User: The target is human group IID secretory phospholipase A2.

Target sequence: GILNLNKMVKQVTGKMPILSYWPYGCHCGLGGRGQPKDATDWCCQTHDCCYDHLKTQGCSIYKDYYRYNFSQGNIHCSDKGSWCEQQLCACDKEVAFCLKRNLDTYQKRLRFYWRPHCRGQTPGC

Starting nanobody, numbered sequentially: QLQLVESGGGLVQAGGSMRLSCAASRNIGGLLMGWHRQAPGKQRELVAKIFLDDTDYADSVKGRFTISRDNTKNTVYLQMNSLKVEDTAVYYCAAGNILTFRYYWGQGTQVTVSS

The predicted pose of the binder on its target:
């Protein structure tokens, strides 16, 4: 669920996710449209796609709780949960590391971006 | 449906202080609360946000503005100190439900800072 994502992103990136990534750019936080603004924003577009896929498979994205370990800078998703829980953990693991890889280009000005200014072609999944 | 009503705006002299209030129609616990502003002819900008006990501020207001909330009164506050003419704007309260991805807006309250 969202608490899983919040904790994992904080562990991996060191940032408070709700304050740093909601909203950020055009795709982090609230639903997305338009061209992603930067690499961090692309991480979120890909994560939105990952969640959309799980929704089509009947998963309860915001309520399913998964287990994982964070050790030595890596995330190890448990194989003891349901298929949805395992896939949700994988979606969240991918975005957490994507955000970490792109911390060097994170832009403070985008953490308050006004979504009606998001223009251009919305990428497909 | 969540309704938000701002109050406390008005005319204030530069260097002065003002406190805005945002009353919510129901419990705001667990919501991301924020204040935005829109100056004449400019785009709306977020100036402060609060989630649980954590706060963040736009660089233009950091050190001068303080966001706070009182969950027992379902109310969010913006304390604005050392006001400048460029702080003149309509100030909007907003609430985000991070579980449903819904975002709610108040009607706005005018703040005018005179030189």
């Amino acid at each position: 669920g969202i608490l899983n994502l919040n904790k994992m992103v904080k562990q991996v990136t060191g940032k408070m996710p709700i304050l740093s990534y909601w909203p950020y750019g055009c795709h982090c936080g609230l639903g997305g449209r338009g061209q992603p603004k930067d690499a961090t924003d692309w991480c979120c577009q890909t994560h939105d796609c990952c969640y959309d896929h799980l929704k089509t498979q009947g998963c309860s994205i915001y309520k399913d709780y998964y287990r994982y370990n964070f050790s030595q800078g890596n995330i190890h998703c448990s194989d003891k949960g349901s298929w949805c829980e395992q896939q949700l953990c994988a979606c969240d693991k991918e975005v957490a590391f994507c955000l970490k890889r792109n911390l060097d280009t994170y832009q403070k000005r985008l953490r308050f971006y006004w979504r009606p200014h998001c223009r251009g072609q919305t990428p497909g999944c | 449906q969540l309704q938000l009503v701002e109050s406390g705006g008005g005319l204030v002299q530069a260097g002065g202080s003002m406190r805005l209030s945002c009353a919510a129609s129901r419990n705001i616990g667990g919501l991301l609360m924020g204040w935005h502003r829109q100056a004449p002819g400019k785009q709306r900008e977020l100036v402060a946000k609060i989630f649980l006990d954590d706060t963040d501020y736009a660089d233009s207001v950091k050190g001068r503005f303080t966001i706070s909330r009182d969950n027992t009164k379902n109310t969010v506050y913006l304390q604005m100190n050392s006001l400048k003419v460029e702080d003149t704007a309509v100030y909007y309260c907003a609430a985000g439900n991070i579980l449903t991805f819904r975002y709610y807006w108040g009607q706005g309250t005018q703040v005018t800072v005179s030189s």

All structures and binding effects here are predictions, not measurements.

The first design carries K49M in CDR2, with F101R and Y103D in CDR3. The starting binder has no reliable pose, so its contacts are unknown. Explain briefly how these substitutions change predicted binding.

Expert: They boost predicted binding greatly, and this design becomes the incumbent. M49 packs against target L19 and R111. R101 forms a salt bridge with target D48, lies along G29, L30 and G31, and hydrogen-bonds to that loop's backbone. D103 touches target L30 and pairs with R115. Complementary charges and a nonpolar side chain beside target L19 plausibly help, though their contributions cannot be separated here.

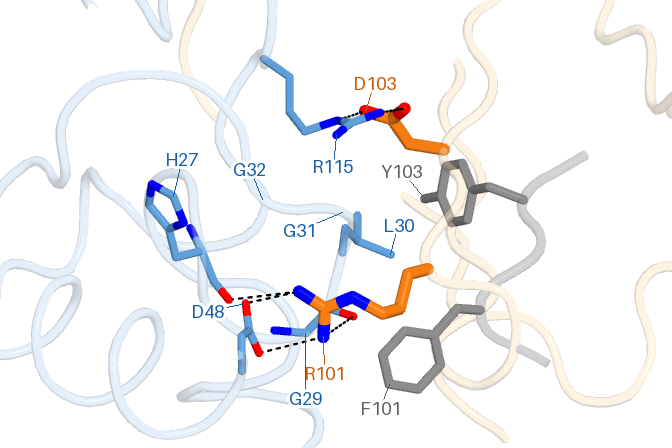
F101R and Y103D are shown near target G29, L30, D48 and R115, with old side chains gray, new ones orange and target residues blue. Throughout, dashed lines are the polar contacts of just the one model drawn; the text follows the consensus of the predictions, so the two can differ.

User: Binder G34, in CDR1, only grazes target F112. Is G34F expected to make the binder stick better?

Expert: No, it makes predicted binding worse, so the incumbent stays. F34 meets target L30 and the pose shifts. Binder L32 leaves target P23 and F112, and binder H36 loses its hydrogen bond to the F112 backbone. The ring probably needs more room than the previous pose allows.

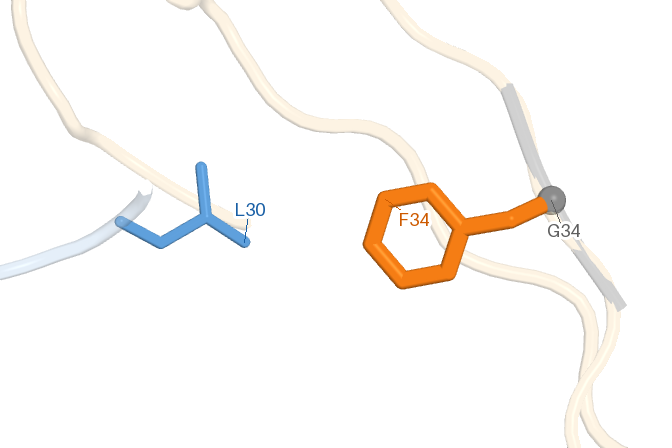
G34F is shown with target L30, the old binder overlaid on the new pose.

User: What happens to predicted binding when G34F comes with Y57W and G96M? The old residues make only glancing contacts: G34 with target F112, Y57 with target R111, and G96 with target L30 and F112.

Expert: Binding is predicted to deteriorate sharply, and the design is dropped. It has no dependable pose from which to read contacts. Replacing both glycines with large residues may crowd the surface facing target F112.

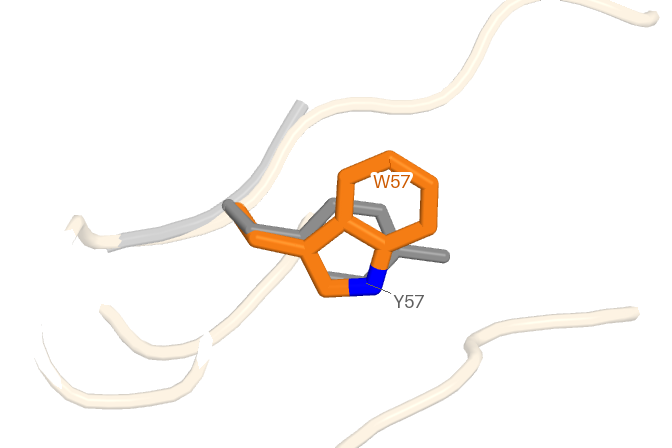
Y57W is shown with the old binder overlaid on the new pose and no target residue close enough to draw.

User: Binder D103 touches target L30 and forms a salt bridge with R115. Explain how reverting it, D103Y, changes predicted binding.

Expert: It leaves predicted binding about as is, and the incumbent keeps D103. Y103 rests against target P23, G29 and L30 and hydrogen-bonds to the G29 backbone, which may offset the lost salt bridge. This suggests the earlier gain owes more to K49M, F101R or both.

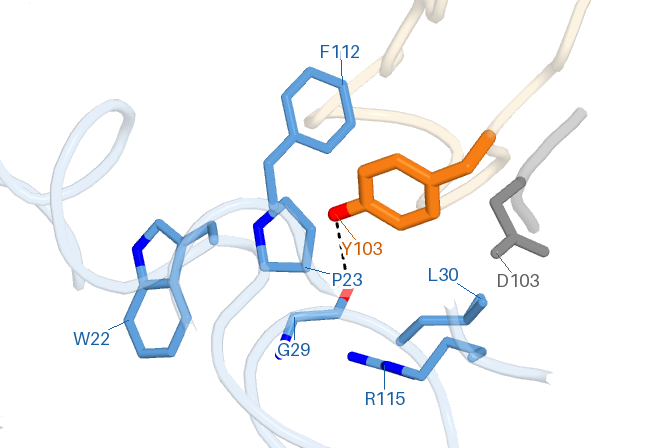
D103Y is shown with target P23, G29, L30 and R115.

User: Binder M33 brushes target F112, binder A94 packs against it, and binder N97 skims target L30. Are M33I, A94M and N97V together expected to improve binding?

Expert: No, modelled binding gets worse, and none is kept. The binder shifts, with M94 on target L30, V97 on target Y62, and I33 making no lasting contact. Binder L32 and H36 again lose interactions with target F112. Extra bulk at position 94 could be responsible, but it is not tested alone.

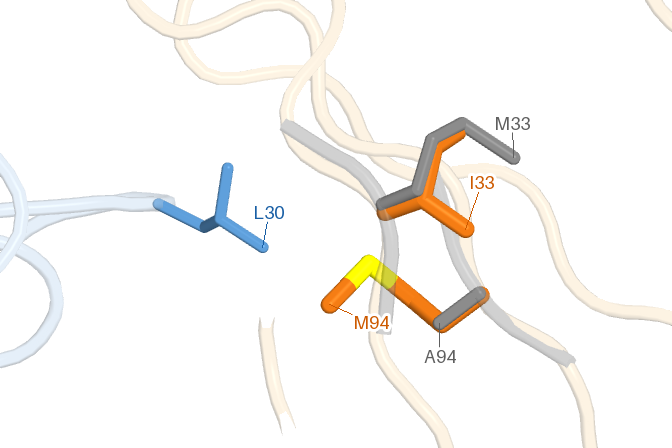
A94M and M33I are shown with target L30, the old binder overlaid on the new pose.

User: Binder L52, in CDR2, has no consistent contact with the target. What happens to predicted binding with L52D?

Expert: Binding is predicted to improve slightly, making this the incumbent. D52 does not engage the target either. Elsewhere, binder D54 picks up target M16, while binder R101 stops packing against target G31. These contacts do not clearly explain the small gain.

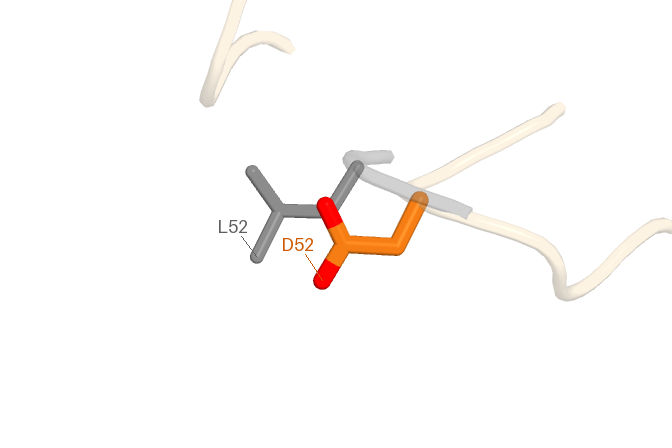
L52D is shown with no target residue near enough to draw.

User: Binder G34 grazes target F112, binder D54 rests on target M16, and binder D103 contacts target L30 and R115. Explain how G34F, D54Y and D103Q change predicted binding.

Expert: They erode predicted binding severely, so the incumbent stands. F34 packs against target F112, Y54 against target M16 and L19, and Q103 against target L30 and R115, without the salt bridge. Binder A94 loses target F112. Crowding by F34 is a reasonable suspect, since it is unfavorable alone, but the other substitutions may contribute.

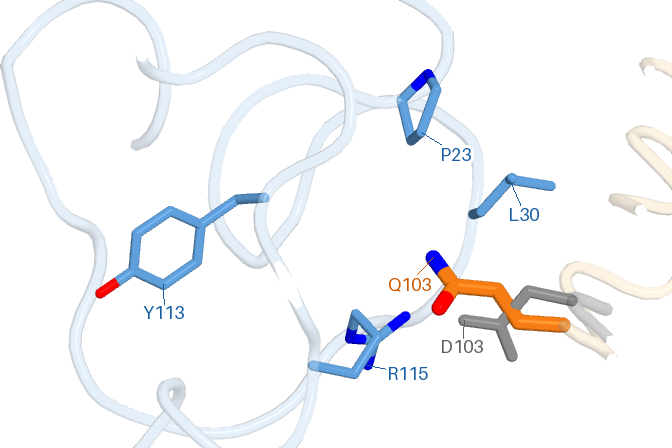
D103Q is shown with target P23, L30, Y113 and R115.

User: Are M49K, D54F and L99I expected to make the binder stick better? Currently M49 lies against target L19 and R111, D54 against target M16, and L99 against target I2.

Expert: No, they make predicted binding worse and are set aside. K49 hydrogen-bonds to the backbone of target I18, L19 and W22 and touches L19 and F112. F54 meets target M16 and I18, while I99 only skims target I2 and Y62. Burying lysine's charge in a largely nonpolar patch may cost more than its hydrogen bonds repay, though its effect is not isolated.

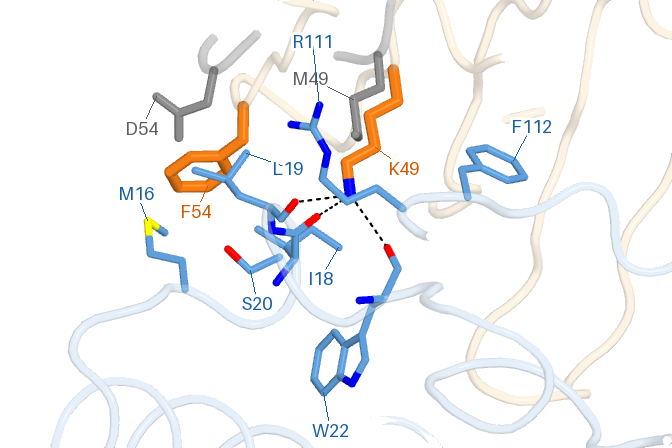
M49K and D54F are shown with target M16, I18, L19, W22 and F112.

User: Binder R101 pairs with target D48, packs against L30, and hydrogen-bonds to the backbone of G29, L30 and G31. What happens to predicted binding with R101Y?

Expert: Binding is expected to deteriorate, so R101 stays. Y101 lies against target G29, L30 and Y62 and keeps the main-chain bond to G31, but the salt bridge and other hydrogen bonds disappear. Aromatic packing apparently cannot replace a positive, hydrogen-donating group beside target D48.

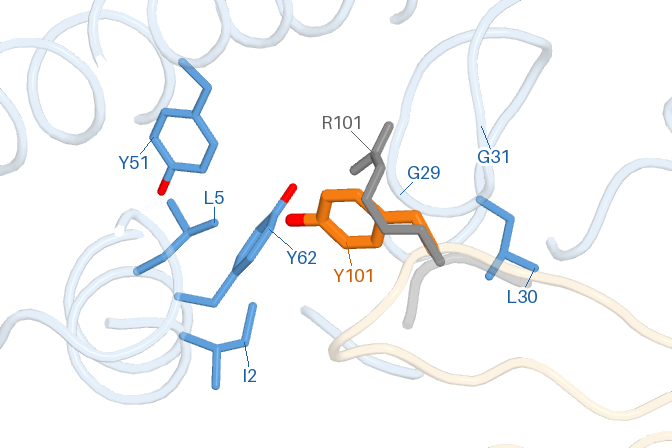
R101Y is shown with target G29, L30, G31 and Y62.

User: G34V puts something smaller than phenylalanine where the binder's glycine grazes target F112. Explain how it changes predicted binding.

Expert: It erodes predicted binding, and the incumbent keeps glycine. V34 packs against target F112, but binder H36 loses its packing there, and binder D59 loses its salt bridge to target K108. Even valine seems to disturb the fit, so a new contact need not be a net gain.

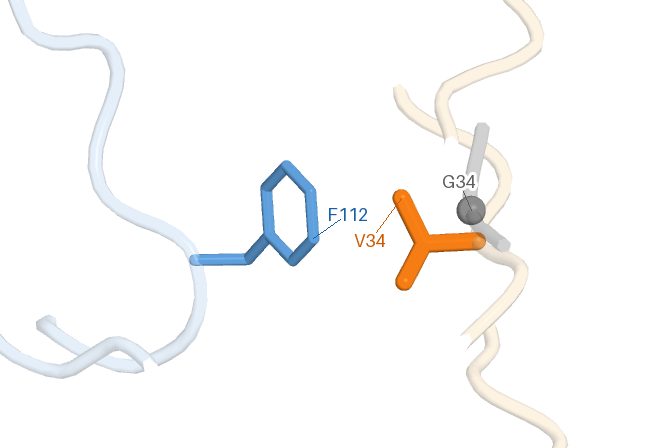
G34V is shown with target F112.

User: Are M49K, R101G and D103Y together expected to strengthen binding? M49 touches target L19 and R111, R101 holds target D48 and the G29 to G31 backbone, and D103 contacts target L30 and R115.

Expert: No, computed binding is far worse, and the incumbent remains. In a shifted pose, K49 hydrogen-bonds to the backbone of target L19 and R111, G101 scarcely reaches target L30, and Y103 hydrogen-bonds to target W22. Since D103Y alone is roughly neutral, losing the arginine, the methionine or both is the likelier cause.

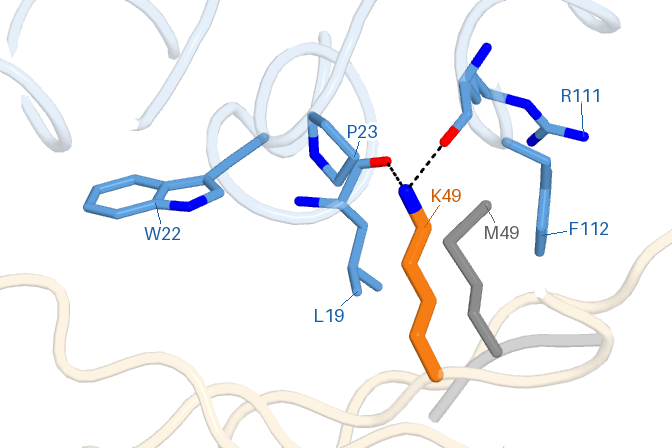
M49K is shown with target L19, R111 and F112.

User: In the binder's CDR3, G96 brushes target F112, L99 rests on target I2, and R102 skims target L30. What happens to predicted binding with G96A, L99I and R102K?

Expert: Binding is predicted to improve slightly, and all three join the incumbent. A96 packs against target P23 and F112, I99 has no stable contact, and K102 still only skims target L30. Binder W105 gains target F112, although binder R101 loses its hydrogen bonds to target G29 and L30. Alanine's methyl group may fill a small nonpolar gap, but the gain belongs to the set.

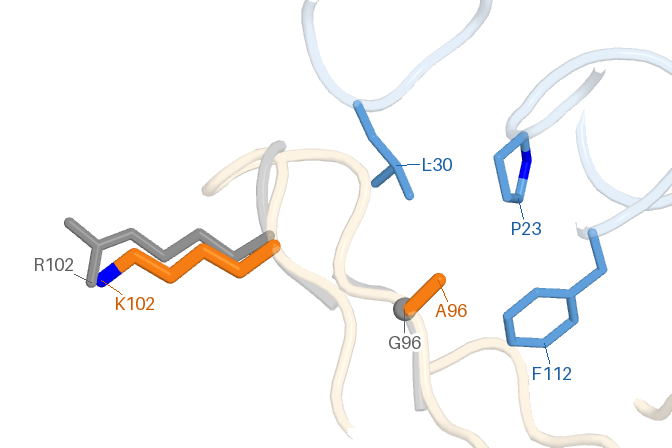
G96A and R102K are shown with target P23, L30 and F112.

User: Explain how L32F, M49Q and R101F change predicted binding. L32 currently touches target I18 and F112, M49 touches target L19 and R111, and R101 contacts target L30 and D48.

Expert: They erode predicted binding drastically and are discarded. No trustworthy pose emerges, so the new contacts are unknown. Losing the salt bridge probably contributes, as with R101Y, while a bulkier residue at 32 and a more polar one at 49 may add to the damage.

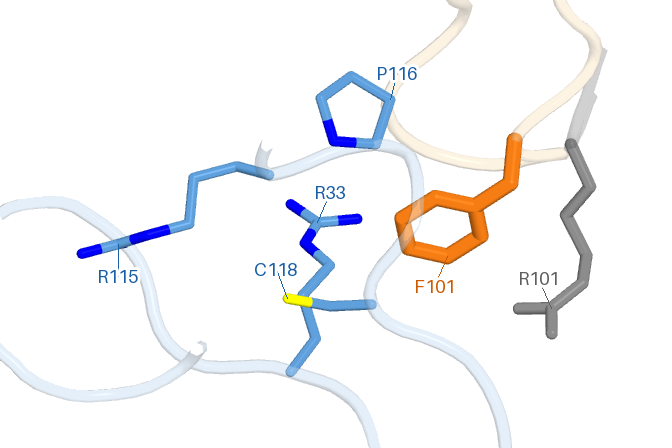
R101F is shown with target R33, R115, P116 and C118, the old binder overlaid on the new pose.

User: Binder K102 hardly reaches target L30. Is K102E expected to make the binder stick better?

Expert: No, predicted binding stays roughly where it is, and K102 is retained. E102 makes the same marginal contact with target L30. Reversing the charge likely matters little because neither side chain has a charged partner on the target.

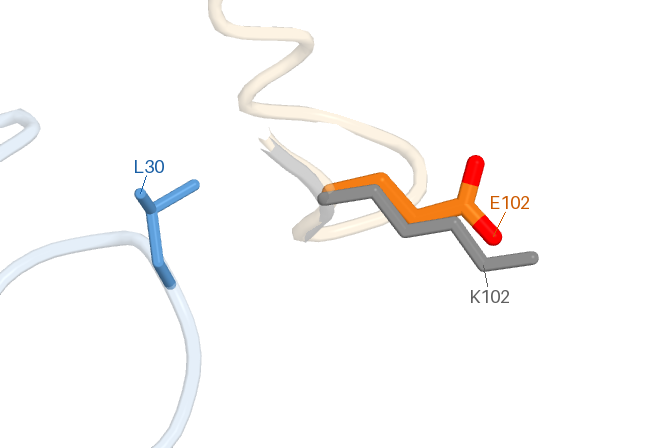
K102E is shown with target L30.

User: Binder D54 now only brushes target M16 and L19. What happens to predicted binding with D54I?

Expert: Binding is expected to stay about level, so the incumbent is unchanged. I54 packs against target L19 and binder L46 and M49 gain target F112, while binder L32 loses target I18. Position 54 may be too peripheral for added nonpolar contact to count for much.

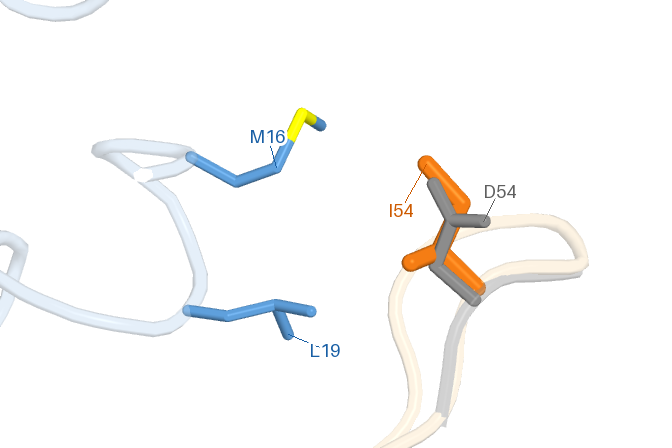
D54I is shown with target M16 and L19.

User: Which design is best overall, and what does this target want from a binder?

Expert: The best design carries K49M, L52D, G96A, L99I, F101R, R102K and Y103D. It has a confidently modelled interface and is predicted to bind far better than the start.

Final sequence: QLQLVESGGGLVQAGGSMRLSCAASRNIGGLLMGWHRQAPGKQRELVAMIFDDDTDYADSVKGRFTISRDNTKNTVYLQMNSLKVEDTAVYYCAAANIITRKDYWGQGTQVTVSS

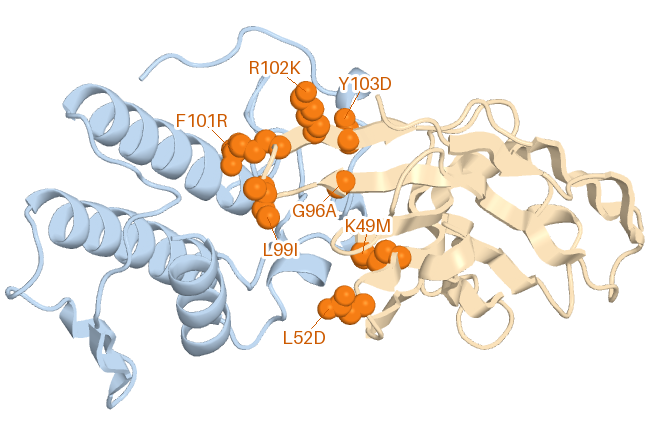
The final complex is shown with the target pale blue, the binder pale orange and side chains that differ from the start as orange spheres.

The predictions favor arginine at binder position 101, lying on target L30 and pairing with D48. They also appear to favor methionine at 49, against target L19 and R111, although that position never changes alone.

Target F112 is surrounded by binder L32, H36, A94, A96 and W105, and the favored designs keep the nearby positions small: glycine at 34, alanine at 94, and alanine or glycine at 96. Binder F51 and I98 add nonpolar contact with target I18, while binder D56 and D59 pair with target R111 and K108, respectively, though these positions are not varied.

Binder positions 54, 102 and 103 each tolerate a quite different side chain. The predictions argue against adding bulk at 34 or replacing R101 and, less certainly, against large residues at 94 or 96 and lysine or glutamine at 49.